# Mutating a minibinder against an HxlR-type helix-turn-helix protein

The site on this HTH hxlR-type domain-containing protein posed a mixed chemical problem. A proline-rich loop and its flanking strands offered nonpolar surface, while arginines and polar helical residues lay close by. A 73-residue minibinder had to cover the first while accommodating the charges and hydrogen-bonding groups of the second.

Target sequence: MKKITSKSGCAVETTLSVIGGTWKPIILFRLLLGKMRFMQLAHSIPSVTQRMLTLQLRELECDGVILRTIYPEVPPRVEYELTELGFSLQPILEMMNDWGRNYQKINEVSNDNLDIT

Starting binder: MSDKEAVELMEKILEALLKRGELELFYKAASYYQFVAAAYYDEEEGEEDYDEEDEEELEKIYKFVEEMAKKYL

The two are predicted to dock like this:
């Protein structure tokens, strides 16, 4: 059994060590819809560079939440999908999305008060 | 070696490895190819965000590419 040490003593720190940052929760959220090729994933997140996406995907694979499949062809076809552990994050990812949508509504009302139109 | 030259050379290496049935090396080379191809694409799009870890990774990849080219090409 592998143990992950938390500096704060709070398990939220452990969760963030796996899914923390701007891109990792978004990548995982996209993969809830199913297996994706690298370029499909890159296009679904237009603000991330391909280099950054590659690095993020390697870290998620290392942490056991995604599986990378490389097909033996040239140029190589690379596909990503959630592992069973990765799918266990689904309730967390969905609640993050729901909270974010609600926060956007709060900001949308504020923006409407500032918007001339 | 430019990122474009590295991508082209790596595709030749990947073809050679696949033809010879060197699948373990093929998968290693394919992982390196993905990183270099992403760097090349980002460079073409005007994204220039390299750090020390990226430079170390690219150095490791270029060394691997040179070794594979000597051995298989």
């Amino acid at each position: 059994m592998k143990k992950i040490t938390s500096k704060s003593g709070c398990a939220v720190e452990t969760t963030l060590s796996v899914i923390g940052g701007t891109w990792k929760p978004i990548i995982l959220f996209r993969l809830l819809l199913g297996k994706m090729r690298f370029m499909q994933l890159a296009h679904s997140i237009p603000s991330v560079t391909q280099r950054m996406l590659t690095l993020q995907l390697r870290e998620l694979e290392c942490d056991g939440v995604i599986l990378r499949t490389i097909y033996p062809e040239v140029p190589p076809r690379v596909e990503y999908e959630l592992t069973e552990l990765g799918f266990s994050l689904q309730p967390i990812l969905e609640m993050m999305n729901d909270w974010g949508r609600n926060y956007q509504k709060i900001n949308e009302v504020s923006n409407d008060n500032l918007d001339i139109t | 070696m430019s990122d474009k030259e590295a991508v082209e050379l790596m595709e030749k290496i990947l073809e050679a490895l696949l033809k010879r049935g060197e699948l373990e090396l093929f998968y290693k080379a394919a992982s390196y190819y993905q990183f270099v191809a992403a760097a090349y694409y980002d460079e073409e799009e005007g994204e220039e965000d390299y750090d020390e870890e990226d430079e170390e990774e690219l150095e490791k990849i270029y060394k691997f590419v040179e070794e594979m080219a000597k051995k298989y090409l």

All structures and effects on binding were computed predictions, not measurements. Each trial was built on and compared with the template, the best design up to that point.

Initially, the binder's first helix lay against target loop residues P72, V74 and P76. Its second helix ran from that loop across target strand residues R68, I70, V78 and Y80 to the target helix bearing Q50 and R51. The binder's following loop and third helix met target T49, R51 and R58.

## Trial 1: F26W and A38W

F26W with A38W was predicted to strongly disfavor complex formation. Binder W26 extended beyond target P72 and E73 to I70, Y71 and P76, and binder W38 reached target F38, but binder A30 lost target I70. The two large rings may have kept the helix from seating properly despite their added contacts.

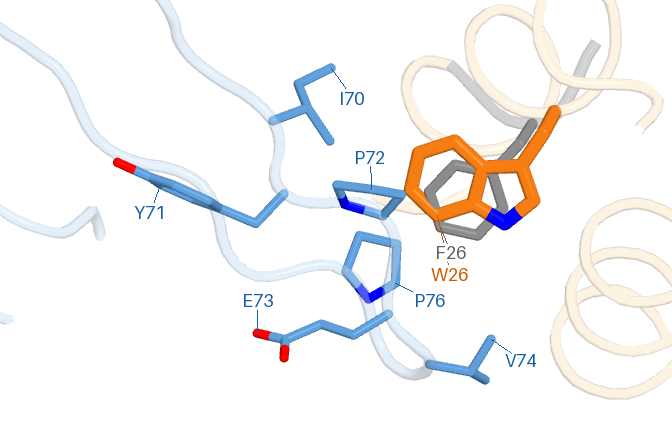
F26W beside target I70, the Y71–V74 stretch and P76, with the old side chain gray, the new one orange and target residues blue. The close-ups each come from a single predicted structure, whose polar contacts are dashed; the text goes by what most predictions agree on, which may be fewer bonds.

## Trial 2: Y27M, Q34V, A38Q and D54E

With Y27M, Q34V, A38Q and D54E in place, predicted binding was worse. Binder V34 still touched target V78 but could not make glutamine's hydrogen bond to target Y80. Binder E54 kept the salt bridge to target R51 without the earlier packing. New contacts, including binder M27 against target P72 and a hydrogen bond from binder Q38 to target T54, evidently did not compensate.

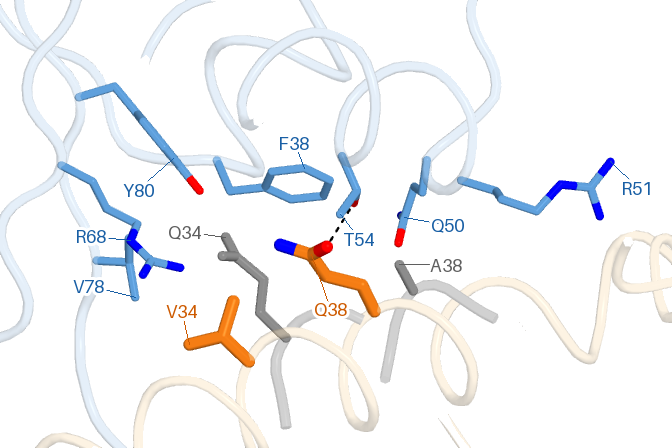
Q34V and A38Q among target F38, T54, V78 and Y80.

## Trial 3: F26I, Y27F and F35D

The F26I, Y27F and F35D form was expected to grip the target far less tightly. No reliable bound arrangement emerged, so contacts could not explain the loss. Binder F35 had rested against target R51 and L55, and burying a carboxylate beside that leucine may have been costly.

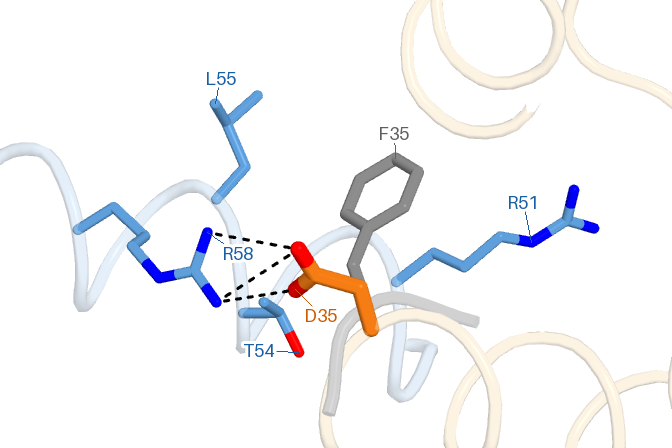
F35D with target R51, T54, L55 and R58.

## Trial 4: L14M and A39V

With L14M and A39V, the target was predicted to be held more tightly, and both mutations entered the template. Binder M14 touched target V74 and P76, as leucine had. Binder V39 reached target R51, whereas alanine had made no lasting contact, and target E73 passed from binder F26 to L18. Arginine's aliphatic stem suits a nonpolar neighbor, so valine was a plausible contributor, although neither mutation was tested alone.

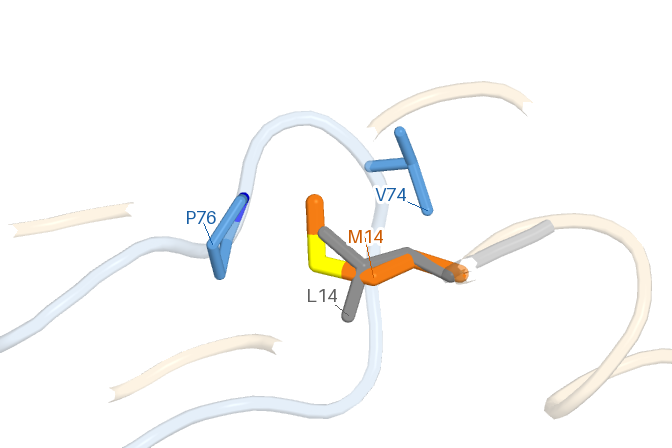
L14M beside target V74 and P76.

## Trial 5: Q34I, V39L, E47I and D51T

Q34I, V39L, E47I and D51T together favored complex formation in the prediction and were carried forward. Binder I34 gave up target T54 and the hydrogen bond to Y80, settling against target I70 and V78, a good chemical match for isoleucine. Binder L39 and I47 maintained contact with target R51 and T49, respectively, while binder T51 only grazed that arginine. Target R51 also gained a salt bridge from binder D49 and lost contact with binder F35. Better nonpolar packing may have outweighed the lost interactions.

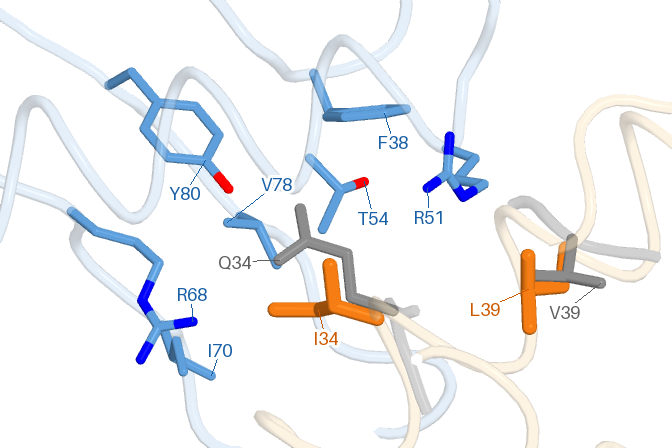
Q34I and V39L with target R51, T54, I70, V78 and Y80.

## Trial 6: E15K, R20K, F35L and Y41K

With E15K, R20K, F35L and Y41K, modelled binding was about the same, and the template was kept. Binder K15 and K41 preserved contacts with target V74 and Q50, respectively, perhaps through their methylene chains. Binder L35 touched target T54 instead of L55, and binder position 20 remained out of steady contact.

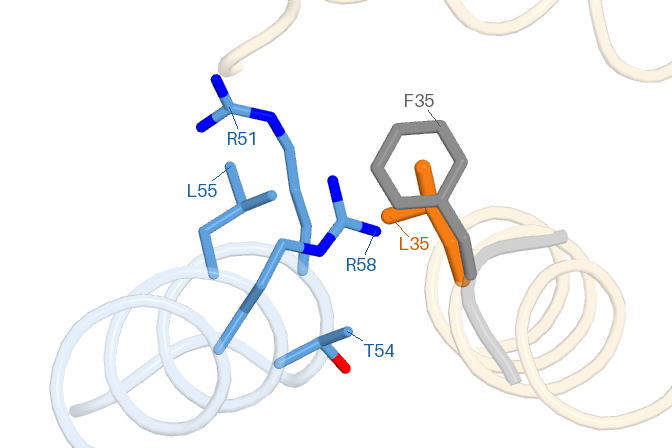
F35L near target R51, T54, L55 and R58.

## Trial 7: E11D, Y33F, I34K and D54L

The E11D, Y33F, I34K and D54L form had a much weaker predicted grip and could not be placed with confidence. I34K put a charge where the template met target I70 and V78, while D54L removed the acid paired with target R51. Either could have been damaging.

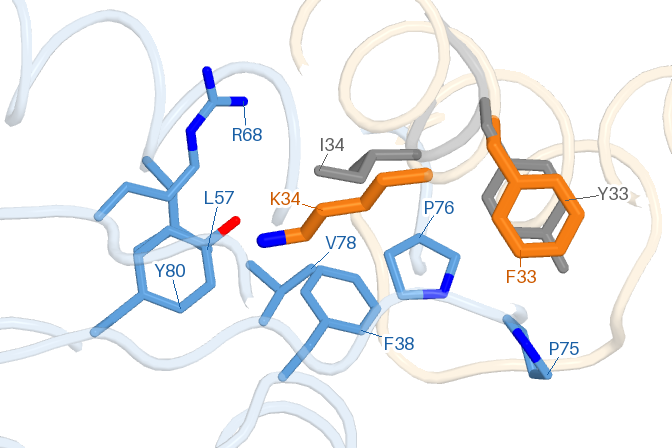
I34K and Y33F, laid onto the template's pose, near target R68, P75, P76, V78 and Y80.

## Trial 8: I34L, A38L, L39S and Y41H

With I34L, A38L, L39S and Y41H, the target was expected to be held far more weakly. Binder L34 lost target I70, and binder S39 no longer reached target R51. Binder L38 added target F38, and binder H41 hydrogen-bonded to target Q50. Elsewhere, binder D49 and E57 lost their salt bridges and binder F35 left target L55, suggesting a wider disturbance of the fit.

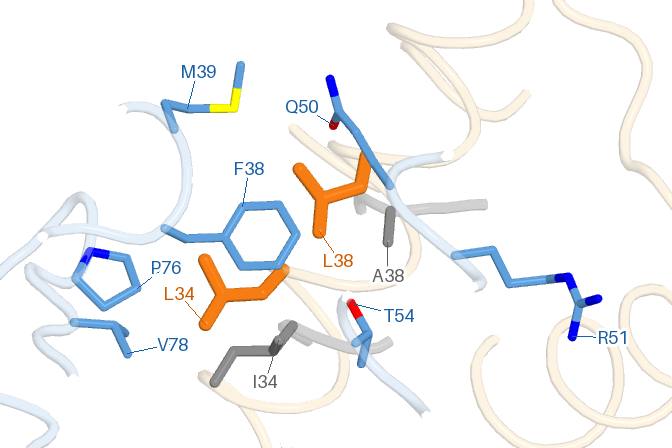
I34L and A38L among target F38, Q50, T54 and V78.

## Trial 9: L18F, S31L, L39Y and D42E

L18F, S31L, L39Y and D42E were computed to strongly disfavor complex formation, leaving no dependable structure. All four enlarged an interface side chain, so crowding was possible. S31L also removed the hydroxyl from a residue that had hydrogen-bonded to target R68.

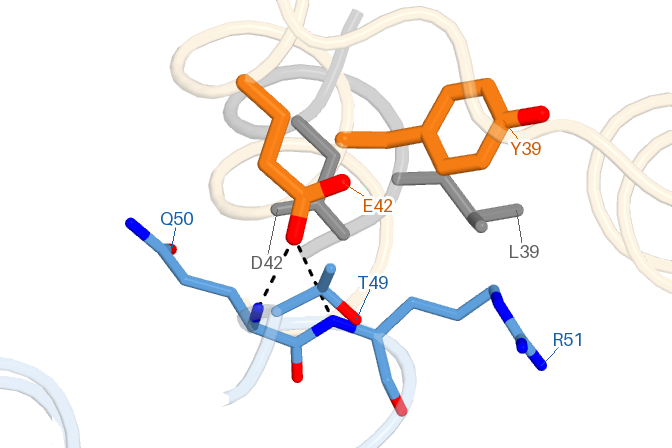
D42E and L39Y beside target T49, Q50 and R51.

## Trial 10: E15D and D42L

With E15D and D42L in place, predicted binding was far worse, and the binder's placement was uncertain. Binder D42 had hydrogen-bonded to the backbone of target Q50 and R51, at the start of a helix. Aspartate suits the exposed backbone amides at such a site, and leucine's inability to satisfy them probably contributed.

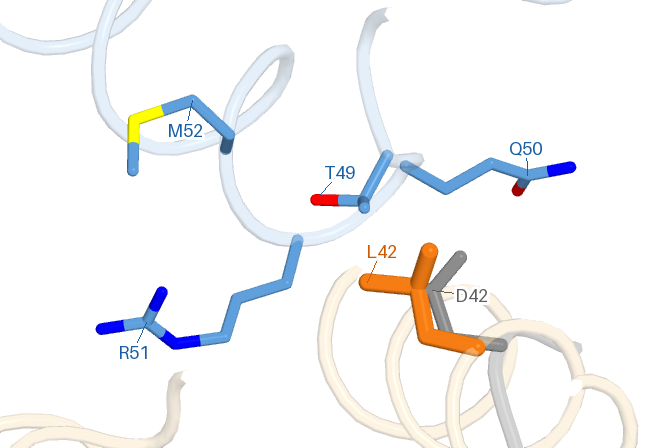
D42L, laid onto the template's pose, with target T49, Q50, R51 and M52.

## Trial 11: Y33Q and A38T

The Y33Q and A38T form gripped far less tightly in the model. The ring of binder Y33 had lain against target P75 and P76, whereas glutamine only brushed P76. Binder T38 added contact with target F38. Lost aromatic–proline packing, extra bulk at binder position 38, or both could account for the result.

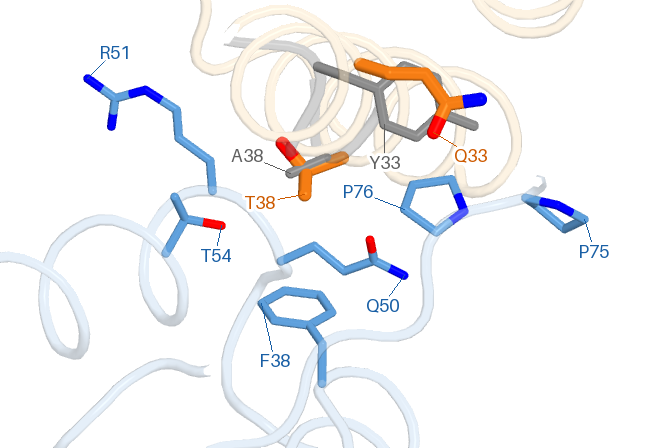
A38T and Y33Q with target F38, Q50, P75 and P76.

## Trial 12: A30L and D49R

With A30L and D49R, the predicted hold on the target was much weaker, and no trustworthy arrangement was found. Binder A30 had fitted against target I70 and P76, where leucine may have lacked room. D49R replaced a salt-bridge partner of target R51 with a potentially repulsive charge.

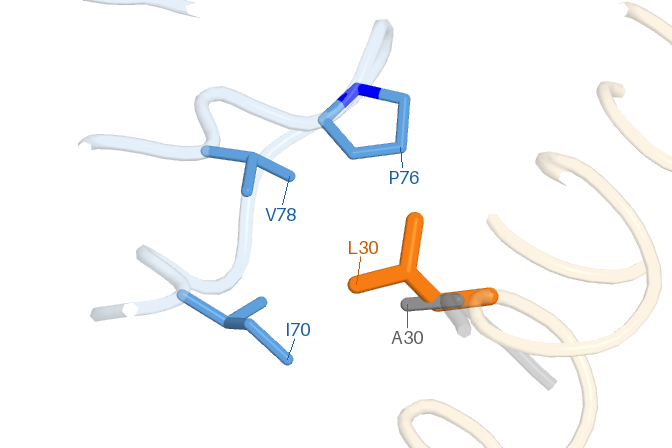
A30L beside target I70, P76 and V78.

## Trial 13: I34R, A38D and D42Y

I34R, A38D and D42Y were predicted to strongly disfavor complex formation. Without a reliable structure, the cause could only be inferred: the set introduced charges at two packing positions and removed the carboxylate that had engaged the backbone of target Q50 and R51.

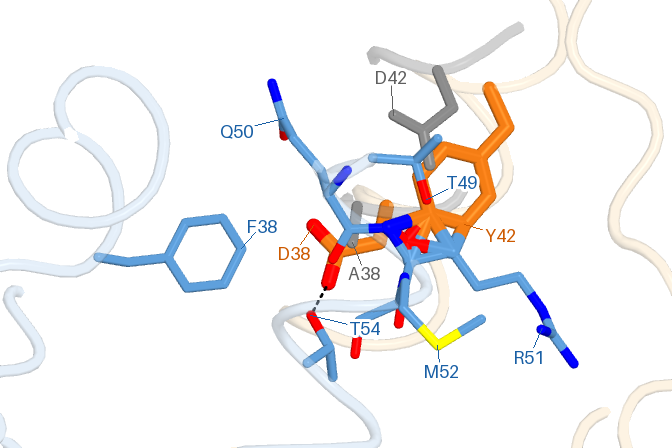
D42Y and A38D near target F38, T49, Q50, R51 and T54.

## Trial 14: L39V and Y41K

With L39V and Y41K, computed binding was about the same, so the template stood. Binder V39 still met target R51, binder K41 still met target Q50, and binder F35 regained target R51. Valine and leucine thus appeared similarly suitable at binder position 39.

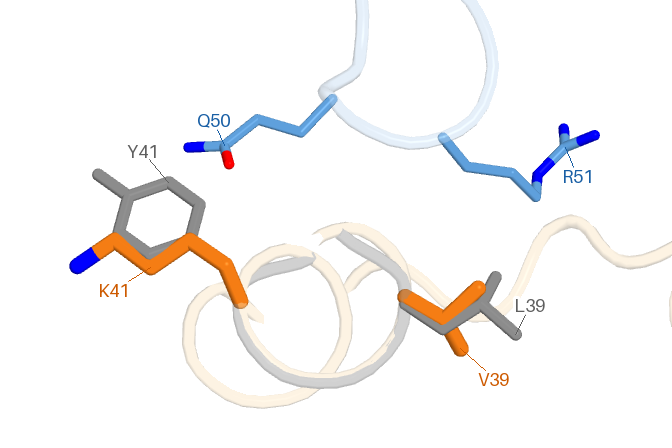
L39V and Y41K beside target Q50 and R51.

## Trial 15: Y33W and E57L

The Y33W and E57L form was predicted to grip about as tightly and was not adopted. Binder W33 preserved aromatic packing against target P75 and P76. Binder L57 lost the salt bridge to target R58, suggesting that this pair was dispensable.

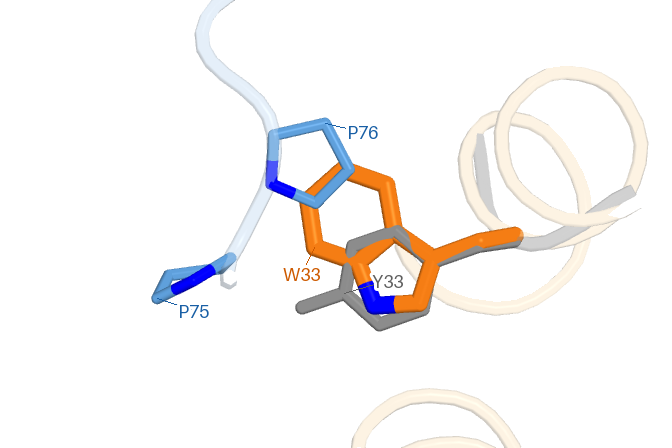
Y33W against target P75 and P76.

## Trial 16: Y27R and D42E

With Y27R and D42E, the target was expected to be held far more weakly. Binder R27 scarcely reached target I70, on which tyrosine had rested. Binder E42 hydrogen-bonded to target T49 and the R51 backbone but lost the bond to the Q50 backbone. Retaining the charge may not have made up for the extra length, although the lost ring could also explain the decline.

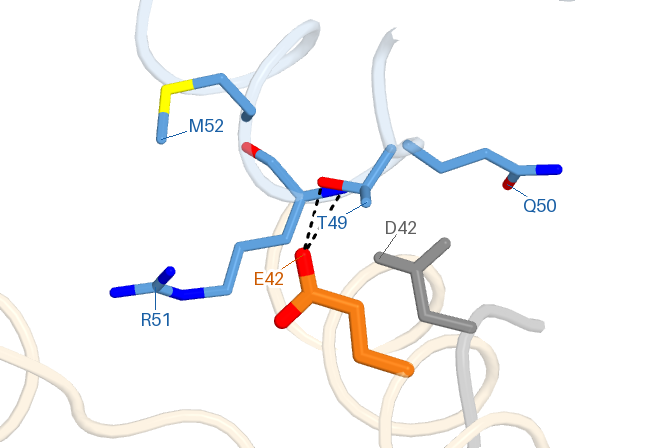
D42E with target T49, Q50, R51 and M52.

## Trial 17: L39Q and D49L

L39Q with D49L disfavored complex formation in the prediction. Binder Q39 made only glancing contact with target R51. Binder L49 kept its backbone hydrogen bond to that arginine but lost the salt bridge and a hydrogen bond to target T49. Binder D54 also lost its packing against target R51, consistent with a looser enclosure of the arginine.

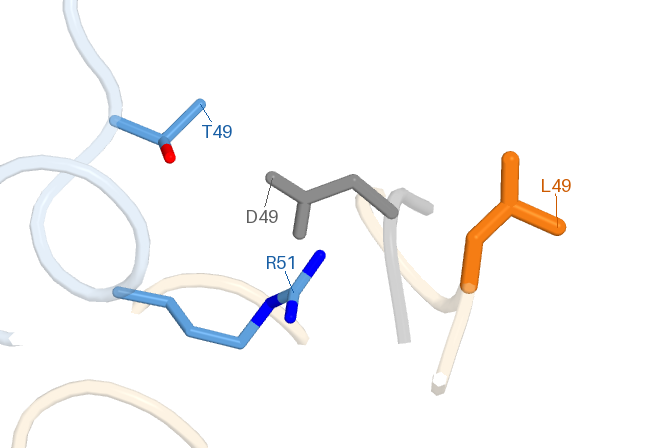
D49L beside target T49 and R51.

## Trial 18: D3N, S31D and Y41G

With D3N, S31D and Y41G, predicted binding was better, and this design became the template. Binder D31 replaced a hydrogen bond to target R68 with a salt bridge. Binder N3 made no steady contact, binder G41 hardly met target Q50, and binder D49 lost its salt bridge to target R51. The new charge pair was the likeliest source of the gain, though it was not isolated.

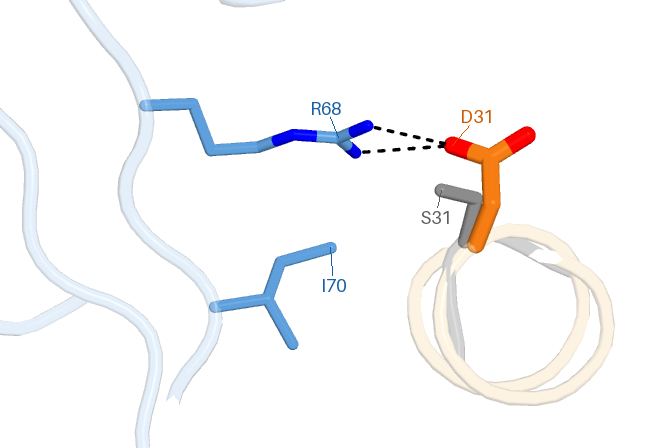
S31D beside target R68 and I70.

## The resulting design

The trial 18 design was the best overall, with a confidently modelled interface and far better predicted binding than the start. It carried D3N, L14M, S31D, Q34I, A39L, Y41G, E47I and D51T.

Final binder: MSNKEAVELMEKIMEALLKRGELELFYKAADYYIFVAALYGDEEEGIEDYTEEDEEELEKIYKFVEEMAKKYL

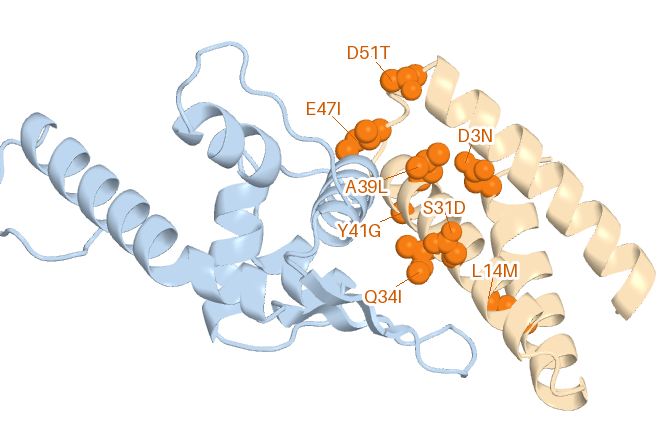
The whole final complex, with the target pale blue, the binder pale orange and side chains that differ from the start as orange spheres.

## What this target wants from a binder

Because mutations always came in groups, these preferences are inferences. Along the target's loop and strands, the predictions favored nonpolar packing: isoleucine at binder position 34 against target I70 and V78, an aromatic ring at binder 33 over target P75 and P76, and retention of binder F26, Y27 and the small A30. Valine or leucine suited binder 39, beside target R51.

They also favored well-placed aspartates: binder D42 at the backbone of target Q50 and R51, binder D31 opposite target R68, and binder D54 opposite target R51. Binder positions 41 and 57 appeared more forgiving.

The predictions argued against replacing binder D42, even with glutamate, enlarging binder A30 or A38, putting a charge at binder 34 or 35, or making binder 39 polar. Every design containing such a change had weaker predicted binding, even when it added contacts.